# Shaping a minibinder for a bacterial RutC family protein

The target was a bacterial RutC family protein, encoded in the leuC 5' region: MSKKVVSTTTAPKALGPYSQAILNDNTLYISGQIGIDPETDEFAGATTAEQAHQIFDNIDNILHEAEFSRNDIVKAALFFDDIADFALVNDIYAQYFDTTSVEEFPARSAVQVAALPKNAKLEIEITAMK

The starting design was a 79-residue minibinder: QSIADYENDVYFRAYDELRAEVRAEGDEGGERELARAFARFKRANRPLRFLASGSEARRLVEERARDFVAEFRRRRRAR

Structure prediction before any mutation:
């Protein structure tokens, strides 16, 4: 058995039938993150930019708990309430991965969805591998 | 090493140092208190992309982390 639940109080609690993240051997599956501040359990802000920054903070906290780094991220799925925010979020995304060369960006999907949990503006799902 | 990567390493090193102290003291709820303080710290200290470059940015990141550690320790002693 090599499957392990990864959980940290520095990211939003899993408030449903899911884990914050699962580590299976050398692969970390992080549940889709929305811009909820784990301190208040409310959105960090109303704007997509504020939510994006909080999402990446939540991801960093989960990565750290699992002893992973941004360089281990191999896939990112971006779910937009409004795809018009793509350019804005893409800039924040690029800055987040400034820790690696351009050729080491994760594989990525970006789509607009009909709705996100809690009327979030953005959700990001991360897969990392060592 | 980019400034963003350096910042992340320094901040989490500070967090881990405080977490070890909290765990060693056996303080129930101390880890939750630390998690809240760390979240506030990171929110107040968003990345320094355009504020400084090179050694100046690294020095500021280190200073921020030192201030965070000192403030958290001070608040715990005052409790």
């Amino acid at each position: 058995m090599s499957k392990k639940v990864v959980s940290t109080t520095t990211a939003p609690k899993a408030l449903g039938p899911y884990s914050q993240a699962i580590l299976n051997d050398n692969t970390l599956y992080i549940s889709g993150q929305i811009g909820i501040d784990p301190e208040t359990d409310e959105f960090a802000g109303a704007t997509t930019a504020e939510q994006a920054h909080q999402i990446f903070d939540n991801i960093d906290n989960i990565l750290h708990e699992a002893e992973f780094s941004r360089n281990d991220i191999v896939k990112a799925a971006l779910f937009f309430d409004d795809i018009a925010d793509f350019a804005l979020v893409n800039d924040i995304y690029a800055q987040y991965f400034d820790t690696t060369s351009v050729e080491e960006f994760p594989a990525r999907s970006a789509v607009q969805v009909a709705a996100l949990p809690k009327n979030a503006k953005l959700e990001i799902e991360i897969t990392a591998m060592k | 090493q980019s400034i963003a990567d350096y910042e992340n390493d320094v901040y989490f090193r500070a967090y881990d140092e405080l977490r070890a102290e909290v765990r060693a003291e056996g303080d129930e709820g101390g880890e939750r208190e630390l998690a809240r303080a760390f979240a506030r710290f990171k929110r107040a200290n968003r990345p320094l992309r355009f504020l400084a470059s090179g050694s100046e940015a690294r020095r500021l990141v280190e200073e921020r982390a030192r201030d965070f550690v000192a403030e958290f320790r001070r608040r715990r002693r005052a409790r």

The site on the target combined helical residues (H53, Q54, D57, D60, N61, H64, E65, R70 and Q95) with loop residues (T9, T10, D37, P38, E39, A44 and D98). The binder faced this largely polar, acidic surface mainly with helix 1 and helix 2.

All structures and binding outcomes here were computed, and none came from an assay. In each trial, a script made replacements in the working design, meaning the best one so far, and the variant was compared with it.

## D16→E

D16→E seemed to diminish predicted affinity. In helix 1 of the binder, D16 had rested against target H64 and hydrogen-bonded to it. Glutamate carries the same charge on a longer side chain, which may have suited that close contact poorly. The variant could not be placed on the target with confidence, so the explanation remained tentative. D16 stayed.

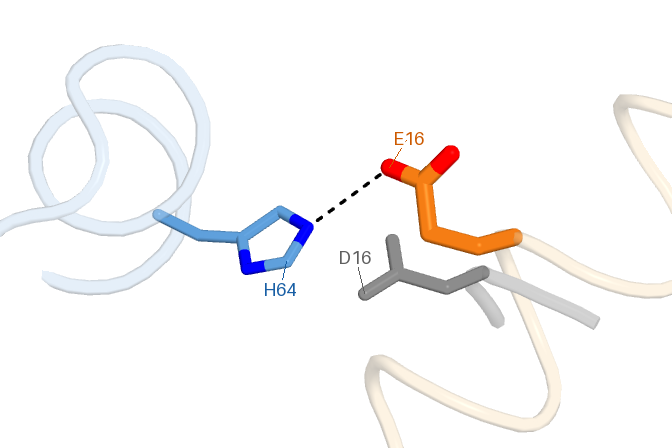
D16→E near target H64, with the old side chain in gray, the new one in orange and the target in blue, as in all the close-ups. These views use one predicted model apiece and draw its polar contacts as dashes; the text follows the consensus of the predictions, so the two can differ.

## A39→V

Variant A39→V was predicted to be strongly affinity-enhancing. In helix 2, alanine had only grazed target D37, whereas valine packed against target T10 and P38. Its branched, nonpolar side chain probably filled space between these loops that alanine had left empty. Although binder K42 stopped packing on target D57, the variant became the working design.

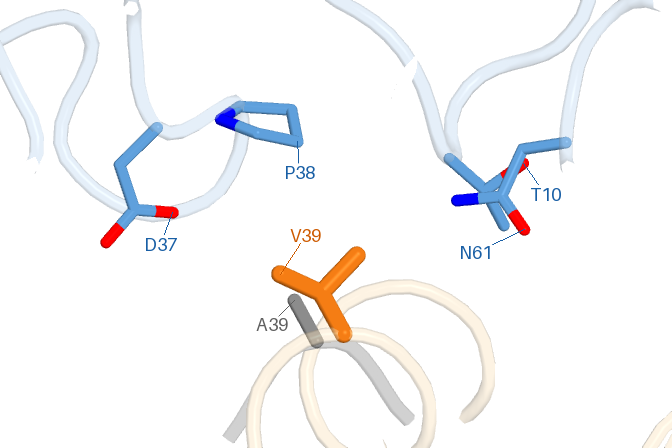
A39→V among target T10, D37, P38 and N61.

## A4→S, D5→S and F38→S

Here's what A4→S, D5→S and F38→S did together: they raised predicted affinity. At the start of helix 1, A4 had brushed target R70, Y96 and D98, while serine's hydroxyl allowed a hydrogen bond to R70. Binder position 5 traded a hydrogen bond to target N71 for packing on T99. In helix 2, F38 had only skimmed target T10 and N61, and S38 made no lasting contact.

Elsewhere, binder N8 and K42 gained packing on target D60 and D57, respectively, and binder R49 formed a salt bridge with D57. K42 lost its hydrogen bond to target N61. The trial could not apportion credit among the replacements, and all three were carried forward.

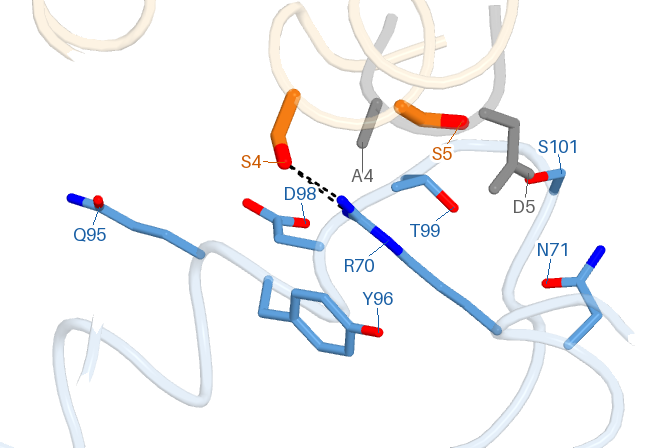
A4→S and D5→S near target R70, N71, D98 and T99.

## F50→Y

F50→Y seemed to leave modelled affinity intact. The phenylalanine in helix 2 had packed on target H53. Tyrosine kept that contact, added a hydrogen bond to H53 and also leaned on target Q95. A new hydrogen bond often just replaces one to water, which may explain the lack of a clear gain. The working design kept F50.

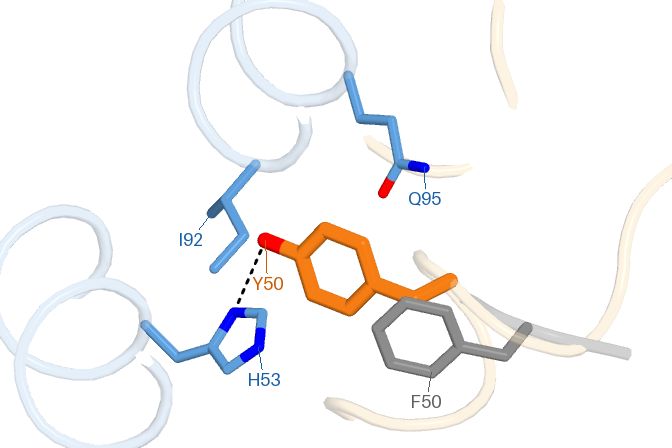
F50→Y beside target H53, I92 and Q95.

## F12→Y

Variant F12→Y was computed to be affinity-lowering. From helix 1, F12 had lain across target D60, N61 and H64. Tyrosine did too, and it added hydrogen bonds to the N61 side chain and the backbone of D60 and N61. Binder S2 gained packing on target D98, while binder N8 lost it on D60.

These contacts did not readily explain the decline. Perhaps burying a polar group here cost more than its bonds returned. F12 was retained.

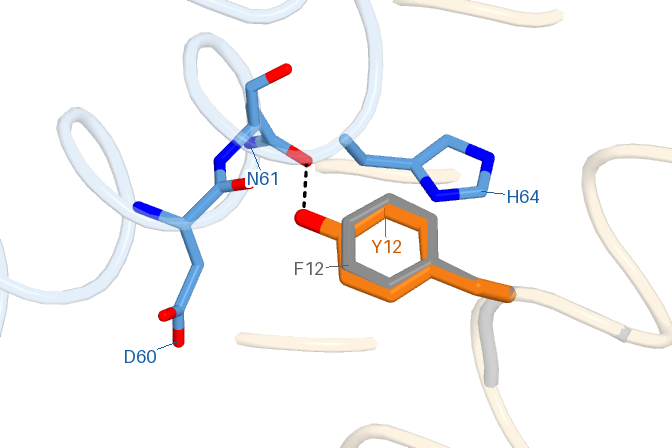
F12→Y against target D60, N61 and H64.

## R40→F

Here's what R40→F did to the binder: it lowered predicted affinity. R40, in helix 2, had both packed on target E39 and formed a salt bridge with it. Phenylalanine held no stable contact with the target, and binder N8 again lost its packing on target D60. An uncharged ring was probably a poor partner for this acidic loop, and the arginine stayed.

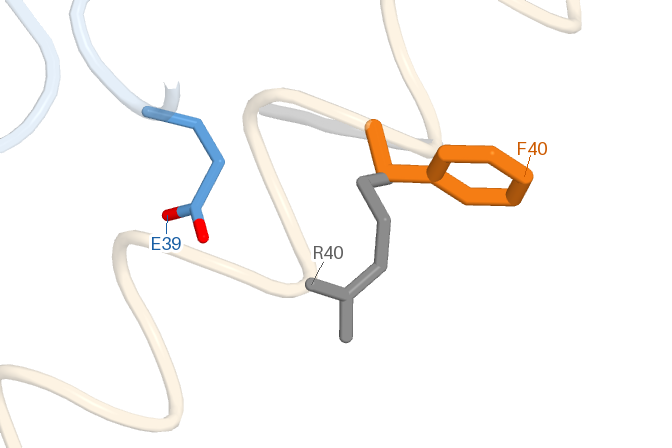
R40→F next to target E39.

## F12→I, R46→N and F50→W

Together, F12→I, R46→N and F50→W seemed to diminish predicted affinity sharply. Binder F12 had covered target D60, N61 and H64. In helix 2, R46 and F50 had both packed on target H53, with R46 also forming a salt bridge to D57.

The variant had no reliable modelled pose, so its contacts were unknown. It had given up a flat ring at 12 and a positive charge at 46 while adding bulk at 50, and any of these could have mattered. None was kept.

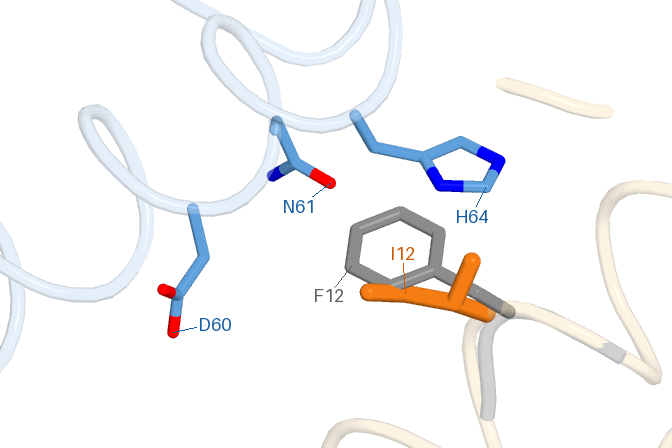
F12→I near target D60, N61 and H64, with the variant laid onto the earlier design's pose.

## D16→N

Variant D16→N came out as affinity-lowering in the predictions. Asparagine preserved the hydrogen bond to target H64 but lost aspartate's packing against it. The two side chains are nearly the same size, so the missing charge may have mattered, particularly if the histidine was partly protonated. Taken with the glutamate result, this suggested that the position needed both a short reach and a negative charge. D16 remained.

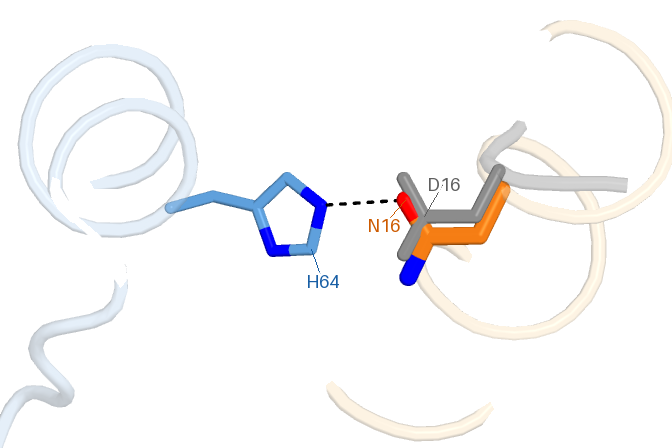
D16→N beside target H64.

## D9→E

Here's what D9→E did: it kept computed affinity about the same. Neither side chain at this helix 1 position made a persistent contact with the target. With the charge conserved and no partner to reach, the extra length probably had little to disturb. The working design was unchanged.

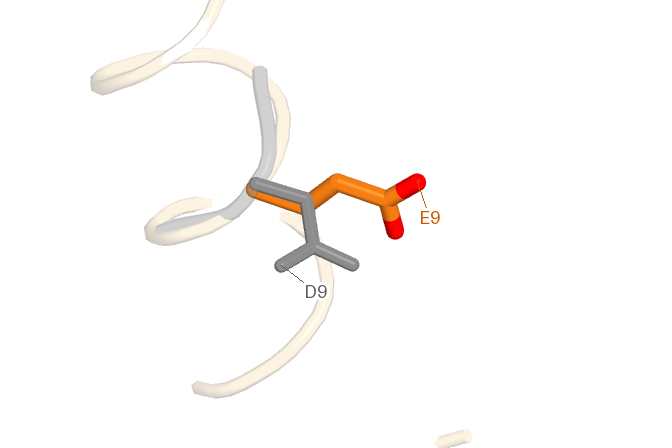
D9→E, with no target residue close enough to be drawn.

## K42→T

K42→T seemed to cut predicted affinity substantially. In the working design, this helix 2 lysine packed on target D57 and formed a salt bridge with D60. Threonine, short and neutral, hardly reached D57 and lost the bridge. Binder N8 also came off target D60, while binder S2 gained packing on D98. The acidic pair most likely needed a long, positive partner, and the replacement was dropped.

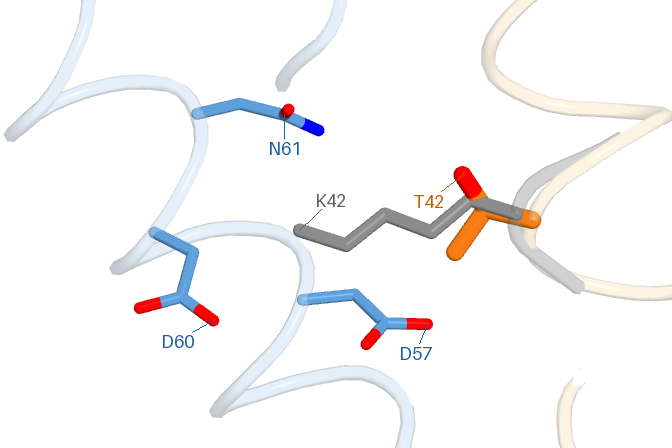
K42→T facing target D57, D60 and N61.

## K42→R

Variant K42→R was modelled as affinity-enhancing. Where lysine had formed a salt bridge only with target D60, arginine bridged to both D57 and D60. Its broad guanidinium group can engage neighboring carboxylates at once, an apparent advantage here and consistent with threonine's poor showing.

There were possible costs, since R42 sat near the like charge of target R70, and binder N8 lost its packing on D60. Even so, the variant became the working design.

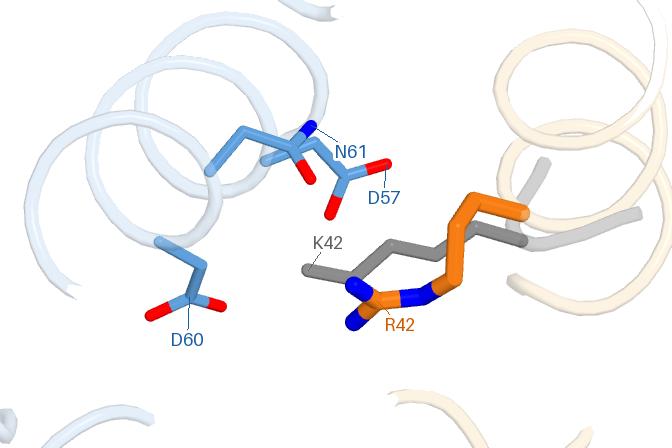
K42→R facing target D57, D60 and N61.

## Y11→F, Y15→R and S38→F

Here's what Y11→F, Y15→R and S38→F did in combination: they greatly lowered predicted affinity. In helix 1, Y11 had lightly touched target N61, and F11 made no consistent contact. Y15 had packed on target T10, whereas R15 merely brushed T10 and H64.

In helix 2, the restored F38 grazed target T10 and N61, where serine had held no contact. Binder R46 also lost a hydrogen bond to target Q54. Weaker packing at T10 was one plausible cause, but the trial could not separate the replacements. All were discarded.

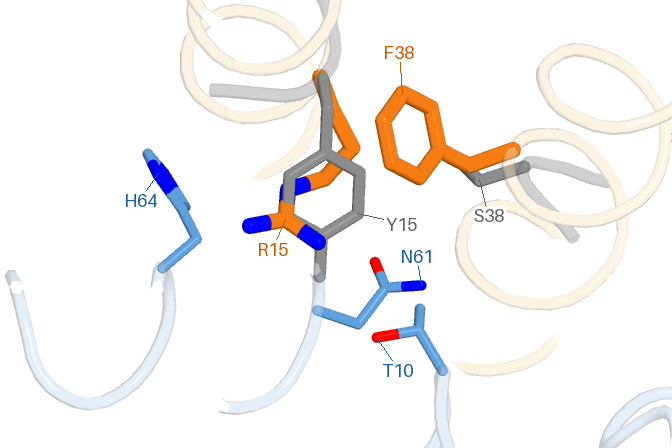
Y15→R and S38→F near target T10, N61 and H64.

## F12→H, Y15→R and F50→Y

The combination of F12→H, Y15→R and F50→Y seemed to diminish modelled affinity markedly. Binder H12 still packed on target D60 and H64 but exchanged packing on N61 for a hydrogen bond. R15 packed on target T10, as tyrosine had, and Y50 added a hydrogen bond to its packing on target H53. Binder N8 shifted from target R70 to D60, and binder R42 gained packing on D57 and D60.

The contacts offered little explanation for so large a drop. F50→Y had been about neutral in an earlier working design, which cast more suspicion on positions 12 and 15. The set was not carried forward.

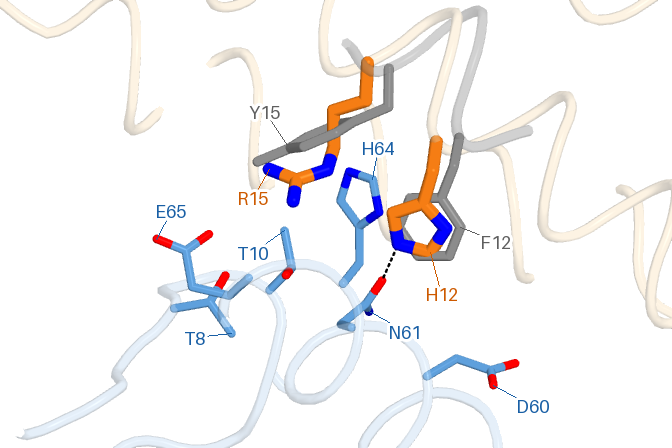
F12→H and Y15→R near target T10, D60, N61, H64 and E65.

## S38→F

On its own, variant S38→F was predicted to be strongly affinity-lowering. Serine had no sustained target contact, and phenylalanine gained only a glancing one with N61. The larger changes came elsewhere. Binder S2 lost its backbone hydrogen bond to target D98, and binder F50 came off target H53. Binder R49 gave up its salt bridge with target D57 and packed on Q95.

The bulky ring may have shifted how the binder sat on the target. This reversal supported serine at 38, at least alongside R42, and showed that S38→F could account for much of the loss in its earlier combination with Y11→F and Y15→R. S38 stayed.

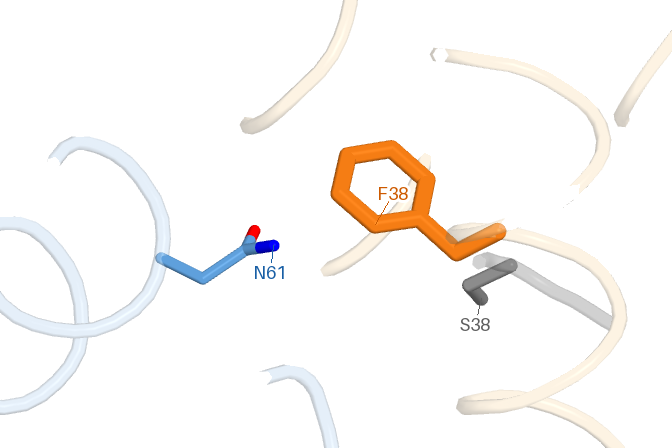
S38→F near target N61.

## F12→H

Here's what F12→H did alone: it lowered computed affinity. Histidine again packed on target D60 and H64 and hydrogen-bonded to N61, losing phenylalanine's packing there. Binder N8 moved from target R70 to D60.

As with tyrosine, a more polar ring made a new bond yet fared worse, suggesting that this patch suited a nonpolar face. The decline was smaller than with Y15→R and F50→Y included, so those probably added to that loss. F12 was kept.

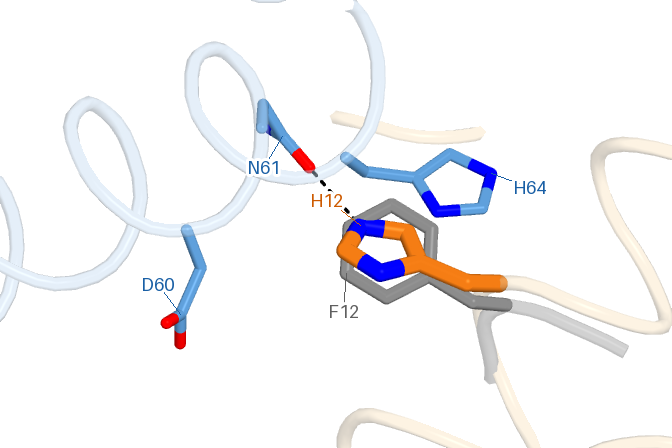
F12→H against target D60, N61 and H64.

## E25→A

E25→A seemed to leave predicted affinity essentially intact. Neither glutamate nor alanine at this helix 1 position engaged the target steadily. Alanine is comfortable in helices, and the lost charge had no target partner, which probably made the replacement harmless. The working design kept E25.

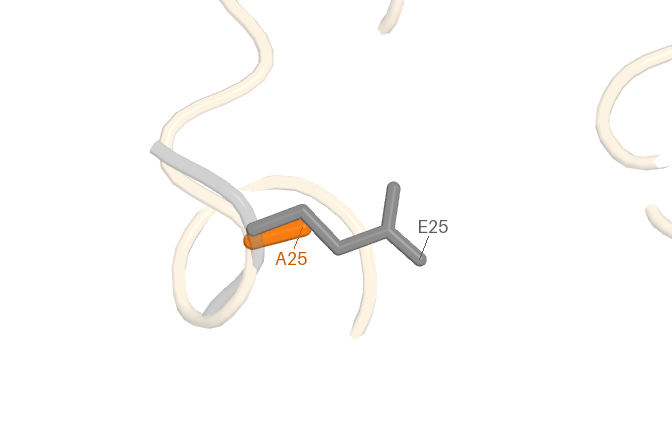
E25→A, with no target residue near enough to be shown.

## The resulting design

The best design overall carried A4→S, D5→S, F38→S, A39→V and K42→R: QSISSYENDVYFRAYDELRAEVRAEGDEGGERELARASVRFRRANRPLRFLASGSEARRLVEERARDFVAEFRRRRRAR

It was predicted to bind far better than the starting design, and its interface was modelled with confidence.

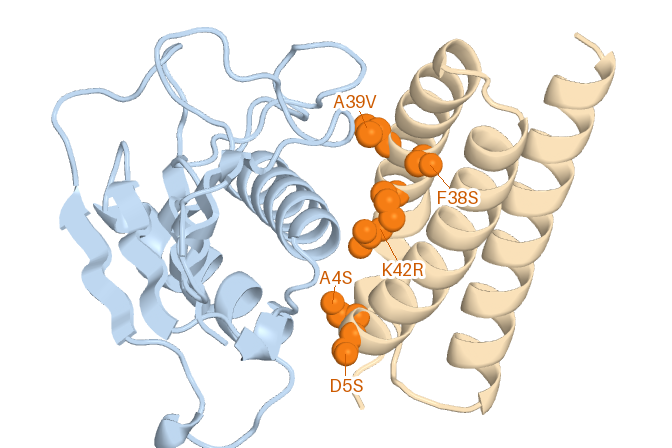
The whole final complex, with the target in pale blue, the binder in pale orange and the side chains that differ from the start as orange spheres.

## What this target wants from a binder

The predictions favored long, positive side chains along helix 2. Arginine at 42 paired with target D57 and D60, and R40 paired with target E39. Binder R43 bridged to target D37, and R46 and R49 to D57, though none of those three was tested alone.

They also favored well-fitted packing, with valine at 39 against target T10, P38 and E39, and phenylalanine at 12 across target D60, N61 and H64. At 50, either phenylalanine or tyrosine suited target H53. Aspartate was preferred at 16, opposite target H64, and small serine at 38. Support for serines at 4 and 5, near target R70 and D98, and for tyrosine at 15, on target T10, came only from combined replacements.

The predictions argued against bulk at 38, polar rings at 12, a longer or neutral side chain at 16, and loss of positive charge at 40 or 42. Positions 9 and 25 tolerated the changes tried. Extra hydrogen bonds alone did not reliably improve predicted binding, and the clearest gains came with closer nonpolar packing and better pairing with the target's acids.